# Shaping a minibinder against a PTS EIIA domain

The target, a PTS EIIA type-2 domain-containing protein from a Deltaproteobacteria bacterium: MRSSLPKNRGTLFQDLETRLNAHLNTNAPLAALLEEREQLASTAVGQGMAIPHPQTSGMLGLSDSVVAIGLPETPVEFEATDGQLVIAVFVLLSADATHHLQLLAQLTRLLRNLELTGFLHTQPTPDALLNAFRKKLDSAAL

The starting binder, 65 residues long: QSLSTPVKAFIFNLPLSKDDPDGDYYFEGEFYEDDDGNPVRIRPLTEPIPLKEYLRRKAEAEAAQ

Predicted starting complex, target first:
């Protein structure tokens, strides 16, 4: 019996909601907000990466913008235009509209870096990914 | 002229790994761009800590208020 079927996107968003609401001291319906935005147009940016985010910035009342990097145990269907399942999500919760536009552009450019996306496909632990962020990504070791 | 955009950052296994159930991390970081042509990167500004430690410190700070 196989147990490696792709993870349901709804389950992924629910896991994210549970963790982020506890950490940000909120009780927002984050999973629903992420799913509503995802249904307008996929936030997958190719190469197995997605940038889930609510449709409207600032709804969560955050004073600081948040990026939550989720490393799902199994790949997740996001209906990406390149047909790839998603293996890492960069959830963006922006404090306001100006920061949202800036951070979304920065995340999109970050995820065009094939050294980083190639590294993410090796399924690193959070510690290994953190160490990659502490080093410059111009190294062949990363 | 470089551009720095601060964020609070979390890194999660989803769901938790059976071999490392406390392996999530938190850091205060930034998206950094310079004018030297280097790629955009996200880098920690504070020493990253395990998420369990972040939550412990947050609870202590709230109790002190």
């Amino acid at each position: 019996m196989r147990s490696s079927l792709p993870k349901n996107r709804g389950t992924l968003f629910q896991d994210l909601e549970t963790r982020l609401n506890a950490h940000l001291n909120t009780n927002a319906p984050l999973a629903a907000l992420l799913e509503e935005r995802e249904q307008l147009a996929s936030t997958a940016v190719g190469q197995g990466m997605a940038i889930p985010h609510p449709q409207t910035s600032g709804m969560l009342g955050l004073s600081d913008s948040v990026v939550a990097i989720g490393l799902p145990e199994t790949p997740v269907e996001f209906e990406a235009t390149d047909g790839q399942l998603v293996i890492a999500v960069f959830v963006l919760l922006s404090a306001d509209a100006t920061h949202h536009l800036q951070l979304l552009a920065q995340l999109t450019r970050l995820l065009r870096n094939l050294e980083l996306t190639g590294f993410l496909h090796t399924q690193p632990t959070p510690d290994a990914l953190l160490n990659a962020f502490r080093k410059k990504l111009d190294s062949a070791a990363l | 002229q470089s551009l720095s955009t601060p964020v609070k950052a979390f890194i999660f296994n989803l769901p938790l790994s059976k071999d490392d159930p406390d392996g999530d991390y938190y850091f205060e970081g930034e998206f950094y761009e310079d004018d030297d042509g280097n790629p955009v990167r996200i880098r920690p500004l504070t020493e990253p800590i395990p998420l369990k430690e972040y939550l412990r410190r947050k609870a202590e700070a709230e109790a002190a208020q």

The binder's first strand pairs with the target's backbone from Ser65 to Leu71. Target helices flank this pairing, presenting Arg19, Leu20 and His23 on one side and a largely hydrophobic surface, including Leu103, Pro126, Leu130 and Phe133, on the other. All structures and binding changes here are computed; none has been measured.

Mutations are always in the binder, and the partners named for them belong to the target. Each design is compared with the parent sequence, the best so far, and replaces it only when the predicted effect is positive.

## The paired strand and neighbouring sheet

What happens with Ile11Val, Phe12Asn and Phe27Tyr? Ile11 touches target Ile69, Leu129 and Phe133, Phe12 lies against Arg19, Leu20 and His23, and Phe27 meets Leu130.

Prediction: The effect is neutral. Val11 loses Leu129 and Phe133, Asn12 gives up its packing, and Tyr27 keeps Leu130. The backbone pairing survives, which may explain the tolerance.

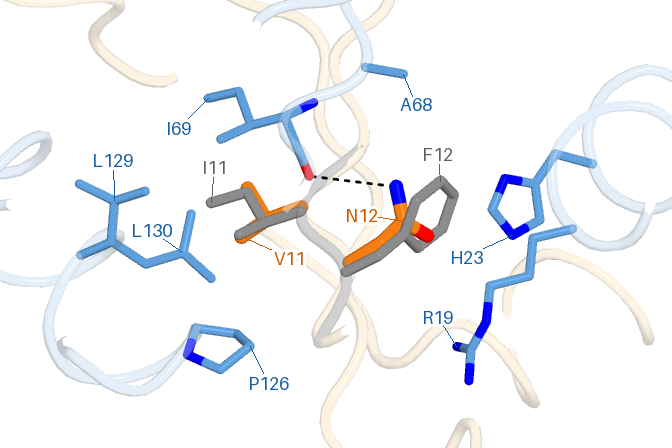
Phe12Asn and Ile11Val near His23 and Ile69, with old side chains gray, new ones orange and target residues blue. The close-ups each come from a single predicted structure, whose polar contacts are dashed; some don't hold up in repeat predictions, and the text doesn't count them.

How about Leu14Ala, Tyr25Asp and Arg43Lys? Leu14 packs against target Leu12, Leu16 and Arg19; Tyr25 covers Pro126 and Leu130 and hydrogen-bonds to Asp127; Arg43 has no lasting partner.

Prediction: A strongly negative effect, with no reliable binding pose. Lost hydrophobic packing and an acid beside target Asp127 are both plausible causes.

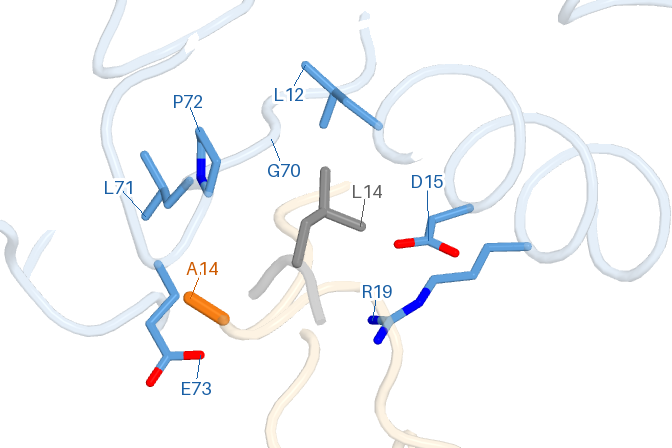
Leu14Ala near target Leu12, Arg19 and Gly70.

What of Val7Ile, Phe12Ile and Glu47Asn? Val7 touches target Ser65, Val67 and Leu103, Phe12 rests by His23, and Glu47 forms a salt bridge with Arg134.

Prediction: Essentially no effect. Ile7 retains only Val67, Ile12 still reaches Leu20 and His23, and the salt bridge disappears, suggesting that it is dispensable.

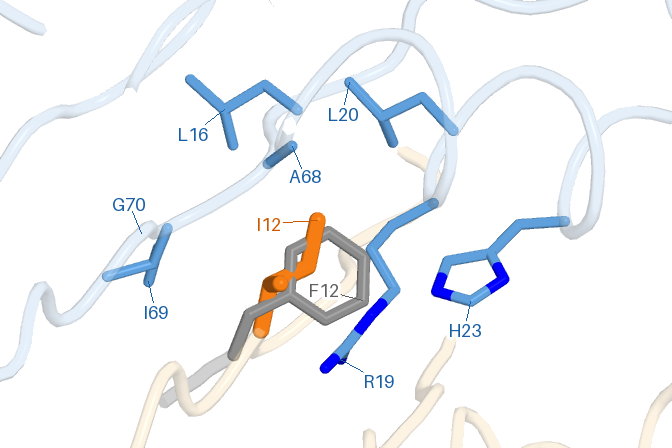
Phe12Ile near target Arg19, Leu20 and His23.

Where do Tyr25Asn, Phe31His and Arg41Gln lead? Tyr25 covers target Pro126 and Leu130, Phe31 packs against Val67, Leu103 and Leu107, and Arg41 sits near the like-charged Lys136.

Prediction: The effect is sharply negative, and no dependable pose emerges. Making two hydrophobic contacts more polar probably outweighs any relief of charge repulsion.

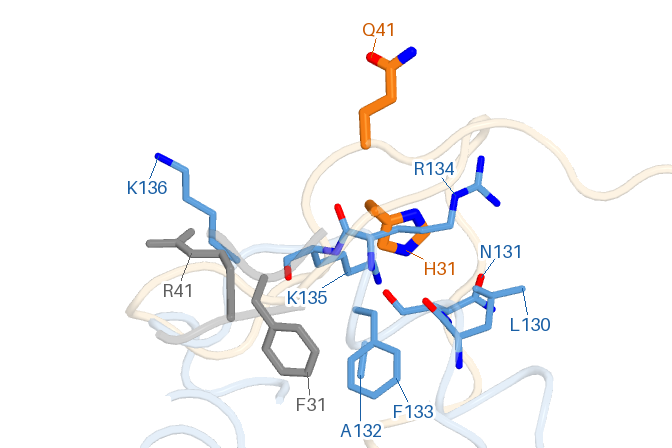
Phe31His and Arg41Gln, overlaid on the parent's pose, with target Phe133 and Lys136.

What follows from Ile11Phe, Phe12Ile and Asn13Phe? Ile11 faces target Ile69 and Phe133, Phe12 faces Leu20 and His23, and Asn13 touches Pro126, with a backbone hydrogen bond to Arg19.

Prediction: The effect is positive, making this the parent sequence. The strand slides by two residues: Ile12 now pairs with target Val67 and Ile69, as Phe10 did before. Phe11 packs on those same two residues, while Phe13 reaches Ile69, Leu71, Pro126 and Leu129. Two rings may cover this hydrophobic surface better, though no mutation is isolated.

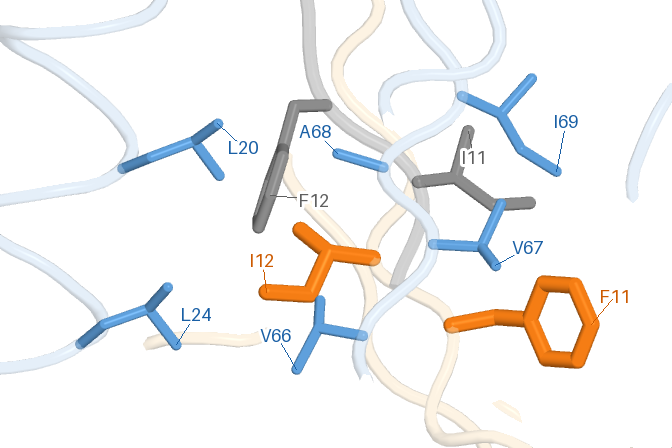
Phe12Ile and Ile11Phe near target Val67 and Ile69, with the old binder overlaid on the new pose.

And Phe10Glu alone? Phe10 now lies against target Asp64 and pairs through its backbone with Ser65 and Val67.

Prediction: A positive effect, so Glu10 is carried forward. It keeps the pairing, touches Val66 and hydrogen-bonds to His23. A polar side chain seems to suit this edge, despite the nearby negative charge of Asp64.

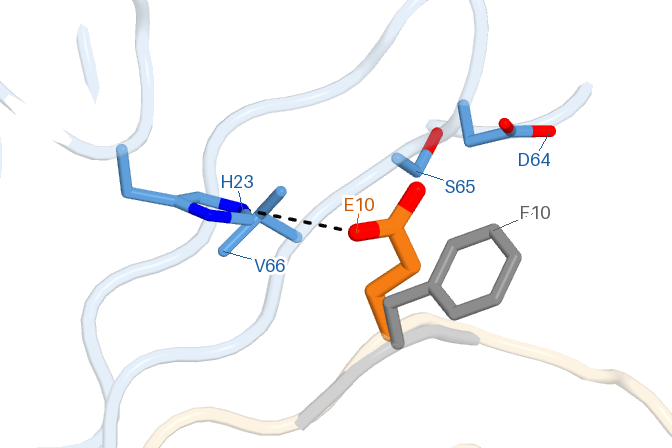
Phe10Glu near target His23, Asp64 and Val66.

## The outer loops and their supporting strands

Does Val40Pro matter? Val40 rests on target Arg109 and Leu110.

Prediction: The effect is negligible. Pro40 trades Leu110 for Gln106, and binder Phe31 picks up Leu110, perhaps compensating.

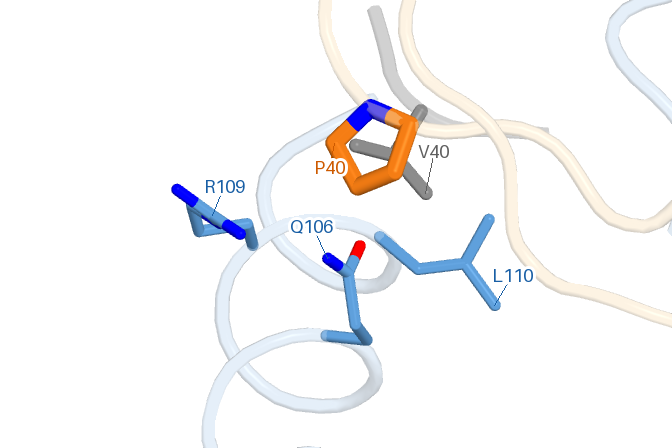
Val40Pro near target Gln106, Arg109 and Leu110.

What do Leu14Phe, Asp19Thr and Glu47Lys do? Leu14 touches target Arg19 and Leu20, binder Asp19 has no regular partner, and Glu47 pairs with Arg134.

Prediction: Their effect is negative. Phe14 adds target Leu16 and Ala68, but the salt bridge goes, as does a backbone bond from binder Leu16 to Leu71. The ring may displace the adjoining loop.

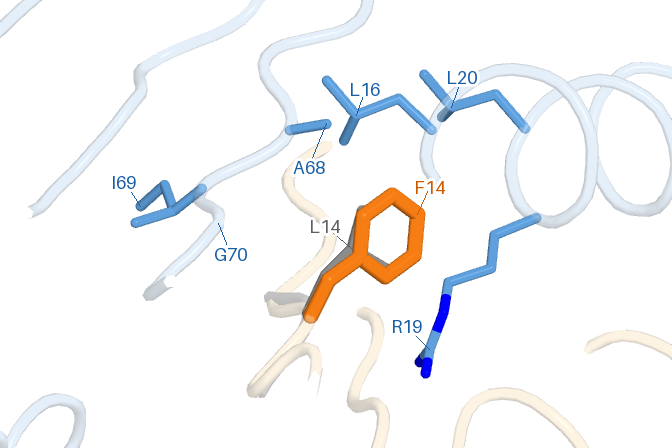
Leu14Phe near target Leu16, Arg19 and Leu20.

How do Ser17Lys, Val40Pro and Arg41Lys fare? Ser17 touches target Glu73, Val40 meets Arg109 and Leu110, and Arg41 neighbours Lys136.

Prediction: No appreciable effect. Pro40 adds Gln106, while both lysines merely graze the target, consistent with peripheral roles.

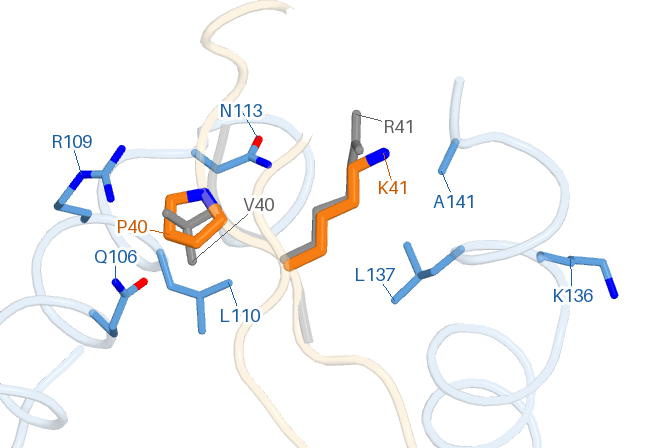
Val40Pro and Arg41Lys near target Arg109, Leu110 and Lys136.

What about Lys8Ala, Phe13Arg and Val40Leu? Lys8 brushes target Leu103, Phe13 nestles among Ile69, Leu71, Leu129 and Leu130, and Val40 touches Arg109 and Leu110.

Prediction: The effect is heavily negative. Ala8 and Leu40 keep their predecessors' contacts. Arg13 hydrogen-bonds to the Pro124 backbone but loses Ile69, Leu71 and Leu130, so a charge in this hydrophobic patch is the likeliest cause.

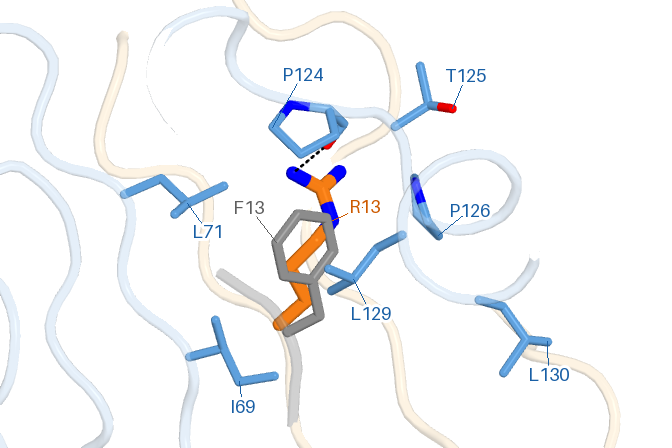
Phe13Arg near target Ile69, Pro124 and Leu129.

What comes of Leu14Trp, Pro15Tyr and Tyr54Trp? Leu14 contacts target Arg19 and Leu20, Pro15 contacts Pro126, and Tyr54 contacts His23.

Prediction: The effect comes out negative. Trp14 spreads across target Leu12, Asp15 and Leu16, Tyr15 adds Leu71, and Trp54 keeps His23. Binder Phe13 loses Leu71, however, and binder Leu16 loses Arg19, so the added bulk may disturb its neighbours.

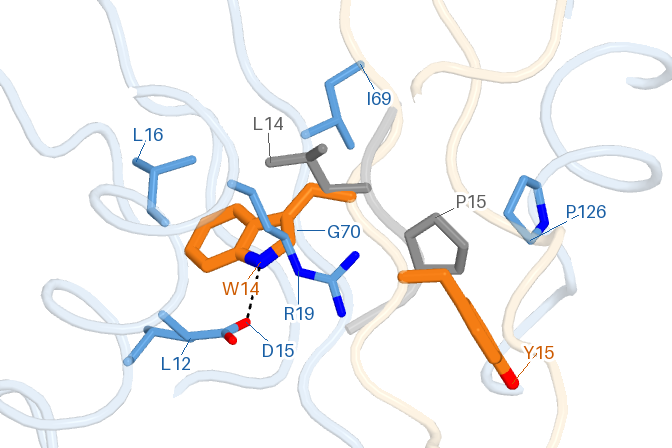
Leu14Trp and Pro15Tyr near target Leu16, Arg19 and Pro126.

How do Glu10Met, Asp24Trp and Glu47Thr play out? Glu10 hydrogen-bonds to target His23, while Asp24 and Glu47 form salt bridges with Arg19 and Arg134.

Prediction: A large negative effect. All three interactions vanish, although Trp24 packs on Arg19 and His23. Backbone bonds to Leu71 also go, suggesting that the strand's end loosens.

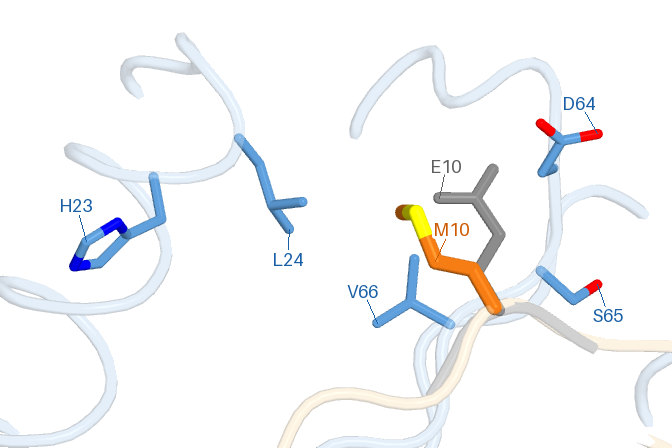
Glu10Met near target His23, Asp64 and Val66.

And Asp24Ile, Ile42Thr and Leu51Met? Asp24 pairs with target Arg19, Ile42 packs against Leu110 and Phe133, and Leu51 touches His23.

Prediction: The effect is severely negative, leaving no trustworthy pose. Removing the acid or making position 42 polar could each contribute.

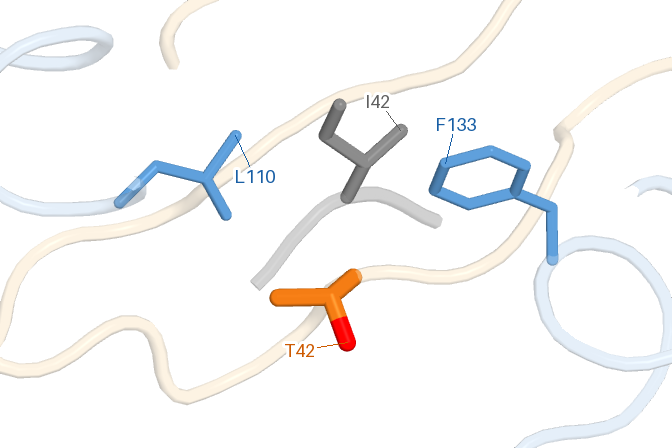
Ile42Thr, overlaid on the parent's pose, near target Leu110 and Phe133.

## Around target Arg19, His23 and Pro126

What results from Ile12Phe, Pro15Asp and Asp24Glu? Ile12 touches target Leu20, His23, Val66 and Ala68, Pro15 touches Pro126, and Asp24 pairs with Arg19.

Prediction: The effect is positive, and this becomes the parent sequence. Phe12 exchanges Leu20 for Leu24, Asp15 adds a backbone hydrogen bond to Arg19, and Glu24 keeps the salt bridge. Fuller packing and more negative charge near Arg19 may both help.

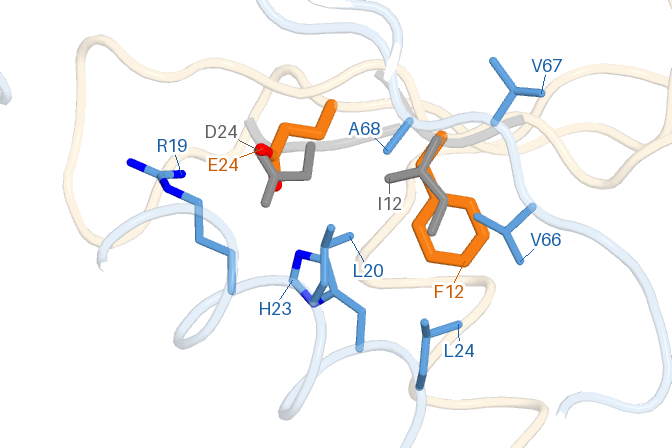
Ile12Phe and Asp24Glu near target Arg19, His23 and Leu24.

What does Leu16Gln do alone? Binder Leu16 packs against target Leu16, Arg19, Gly70, Leu71 and Pro72, and its backbone hydrogen-bonds to Arg2.

Prediction: Its effect is negative. Gln16 gains a hydrogen bond to target Asp15 but otherwise keeps only Leu16 and Gly70. That bond apparently cannot repay the lost packing.

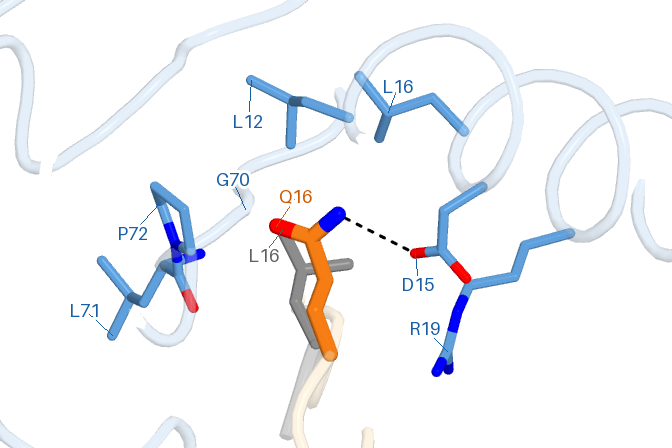
Leu16Gln near target Asp15, Leu16 and Gly70.

How about Phe11Ser, Phe12Arg and Leu55Phe? Phe11 covers target Val67, Phe12 lies among His23, Leu24, Val66 and Ala68, and Leu55 touches His23.

Prediction: A strongly negative effect, without a credible pose. Replacing both central rings with polar side chains probably strips too much packing from the strand.

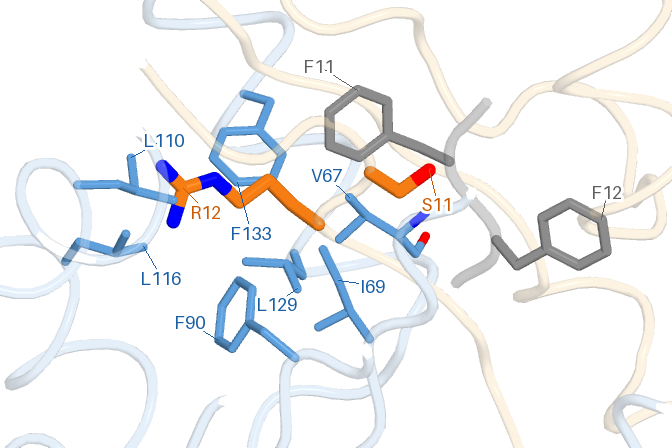
Phe12Arg and Phe11Ser, overlaid on the parent's pose, near target Val67 and Ile69.

What happens with Leu16Ile, Gly23Ser and Leu55Phe? Binder Leu16 lies between target Arg19 and Pro72, Gly23 skims Pro126 and Asp127, and Leu55 meets His23.

Prediction: The effect is steeply negative. Ile16 gains target Leu12 but loses Arg19 and Arg2, Ser23 still skims Pro126, and Phe55 keeps His23. These modest changes do not explain so large a drop.

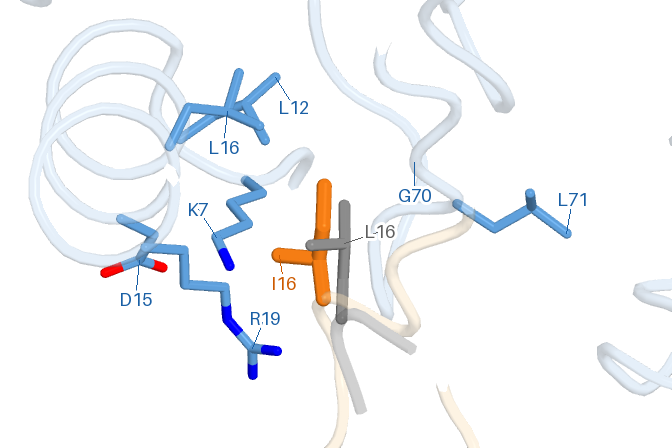
Leu16Ile near target Leu12, Arg19 and Leu71.

And Leu14Tyr alone? Leu14 now contributes only a backbone hydrogen bond to target Ile69.

Prediction: The effect is negative. Tyr14 packs on target Leu16, Arg19, Leu20 and Ala68 and hydrogen-bonds to His23, so missing contacts here are not the explanation. As with phenylalanine and tryptophan, the ring may be too bulky.

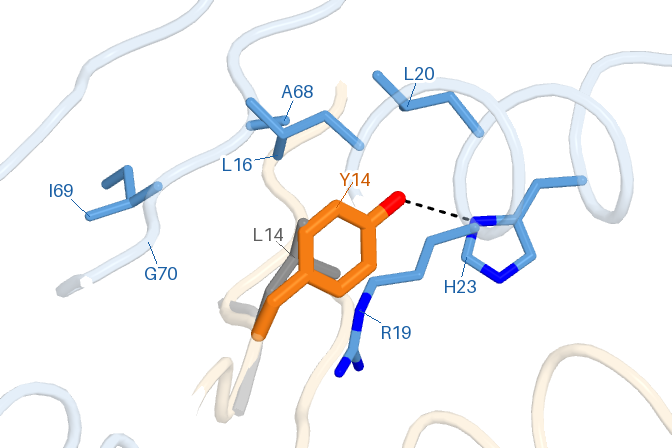
Leu14Tyr near target Arg19, Leu20 and His23.

Where do Ala9Lys, Tyr25Asn and Glu33Asp lead? Ala9 grazes target Ser65, Val67 and Leu103, Tyr25 contacts Pro126, Asp127 and Leu130, and Glu33 pairs with Arg109.

Prediction: A large negative effect, with no convincing pose. Every design replacing Tyr25 shares this fate, which implicates its ring, although it never changes alone.

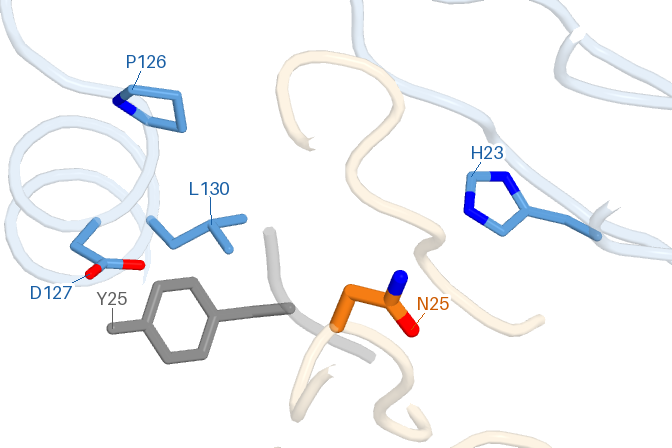
Tyr25Asn near target Pro126, Asp127 and Leu130.

## The whole interface

The best design carries Phe10Glu, Ile11Phe, Asn13Phe, Pro15Asp and Asp24Glu, with phenylalanine restored at position 12. Its modelled interface is confident, and it is predicted to bind far better than the start.

Its sequence: QSLSTPVKAEFFFLDLSKDDPDGEYYFEGEFYEDDDGNPVRIRPLTEPIPLKEYLRRKAEAEAAQ

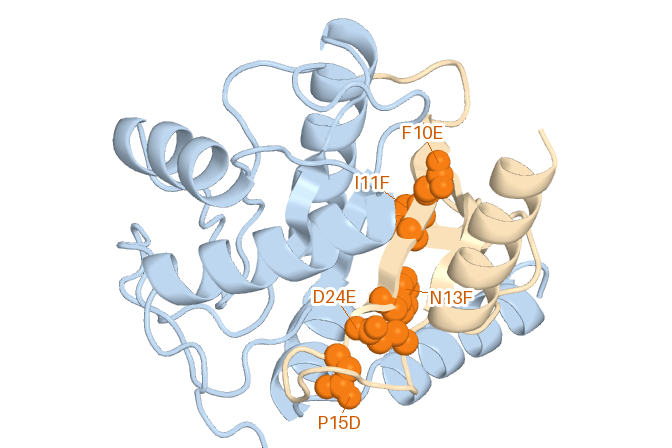
The final complex, with the target pale blue, the binder pale orange and side chains differing from the start as orange spheres.

The predictions favor a binder strand paired with target Ser65, Val67 and Ile69, carrying phenylalanines at positions 11 to 13. They favor glutamate at binder position 10, although its hydrogen bond to target His23 is absent from the final model, and leucine at 14 and 16. With less direct evidence, they support an acid at 24 facing target Arg19, Tyr25 over target Leu130, and hydrophobic side chains at 31 and 42. Binder position 40 tolerates proline, and the Glu47 salt bridge appears optional.

The changes to avoid are aromatic rings at binder position 14, positive charges at 12 or 13, and polar replacements at 16 or 25. Extra contacts alone do not guarantee better predicted binding.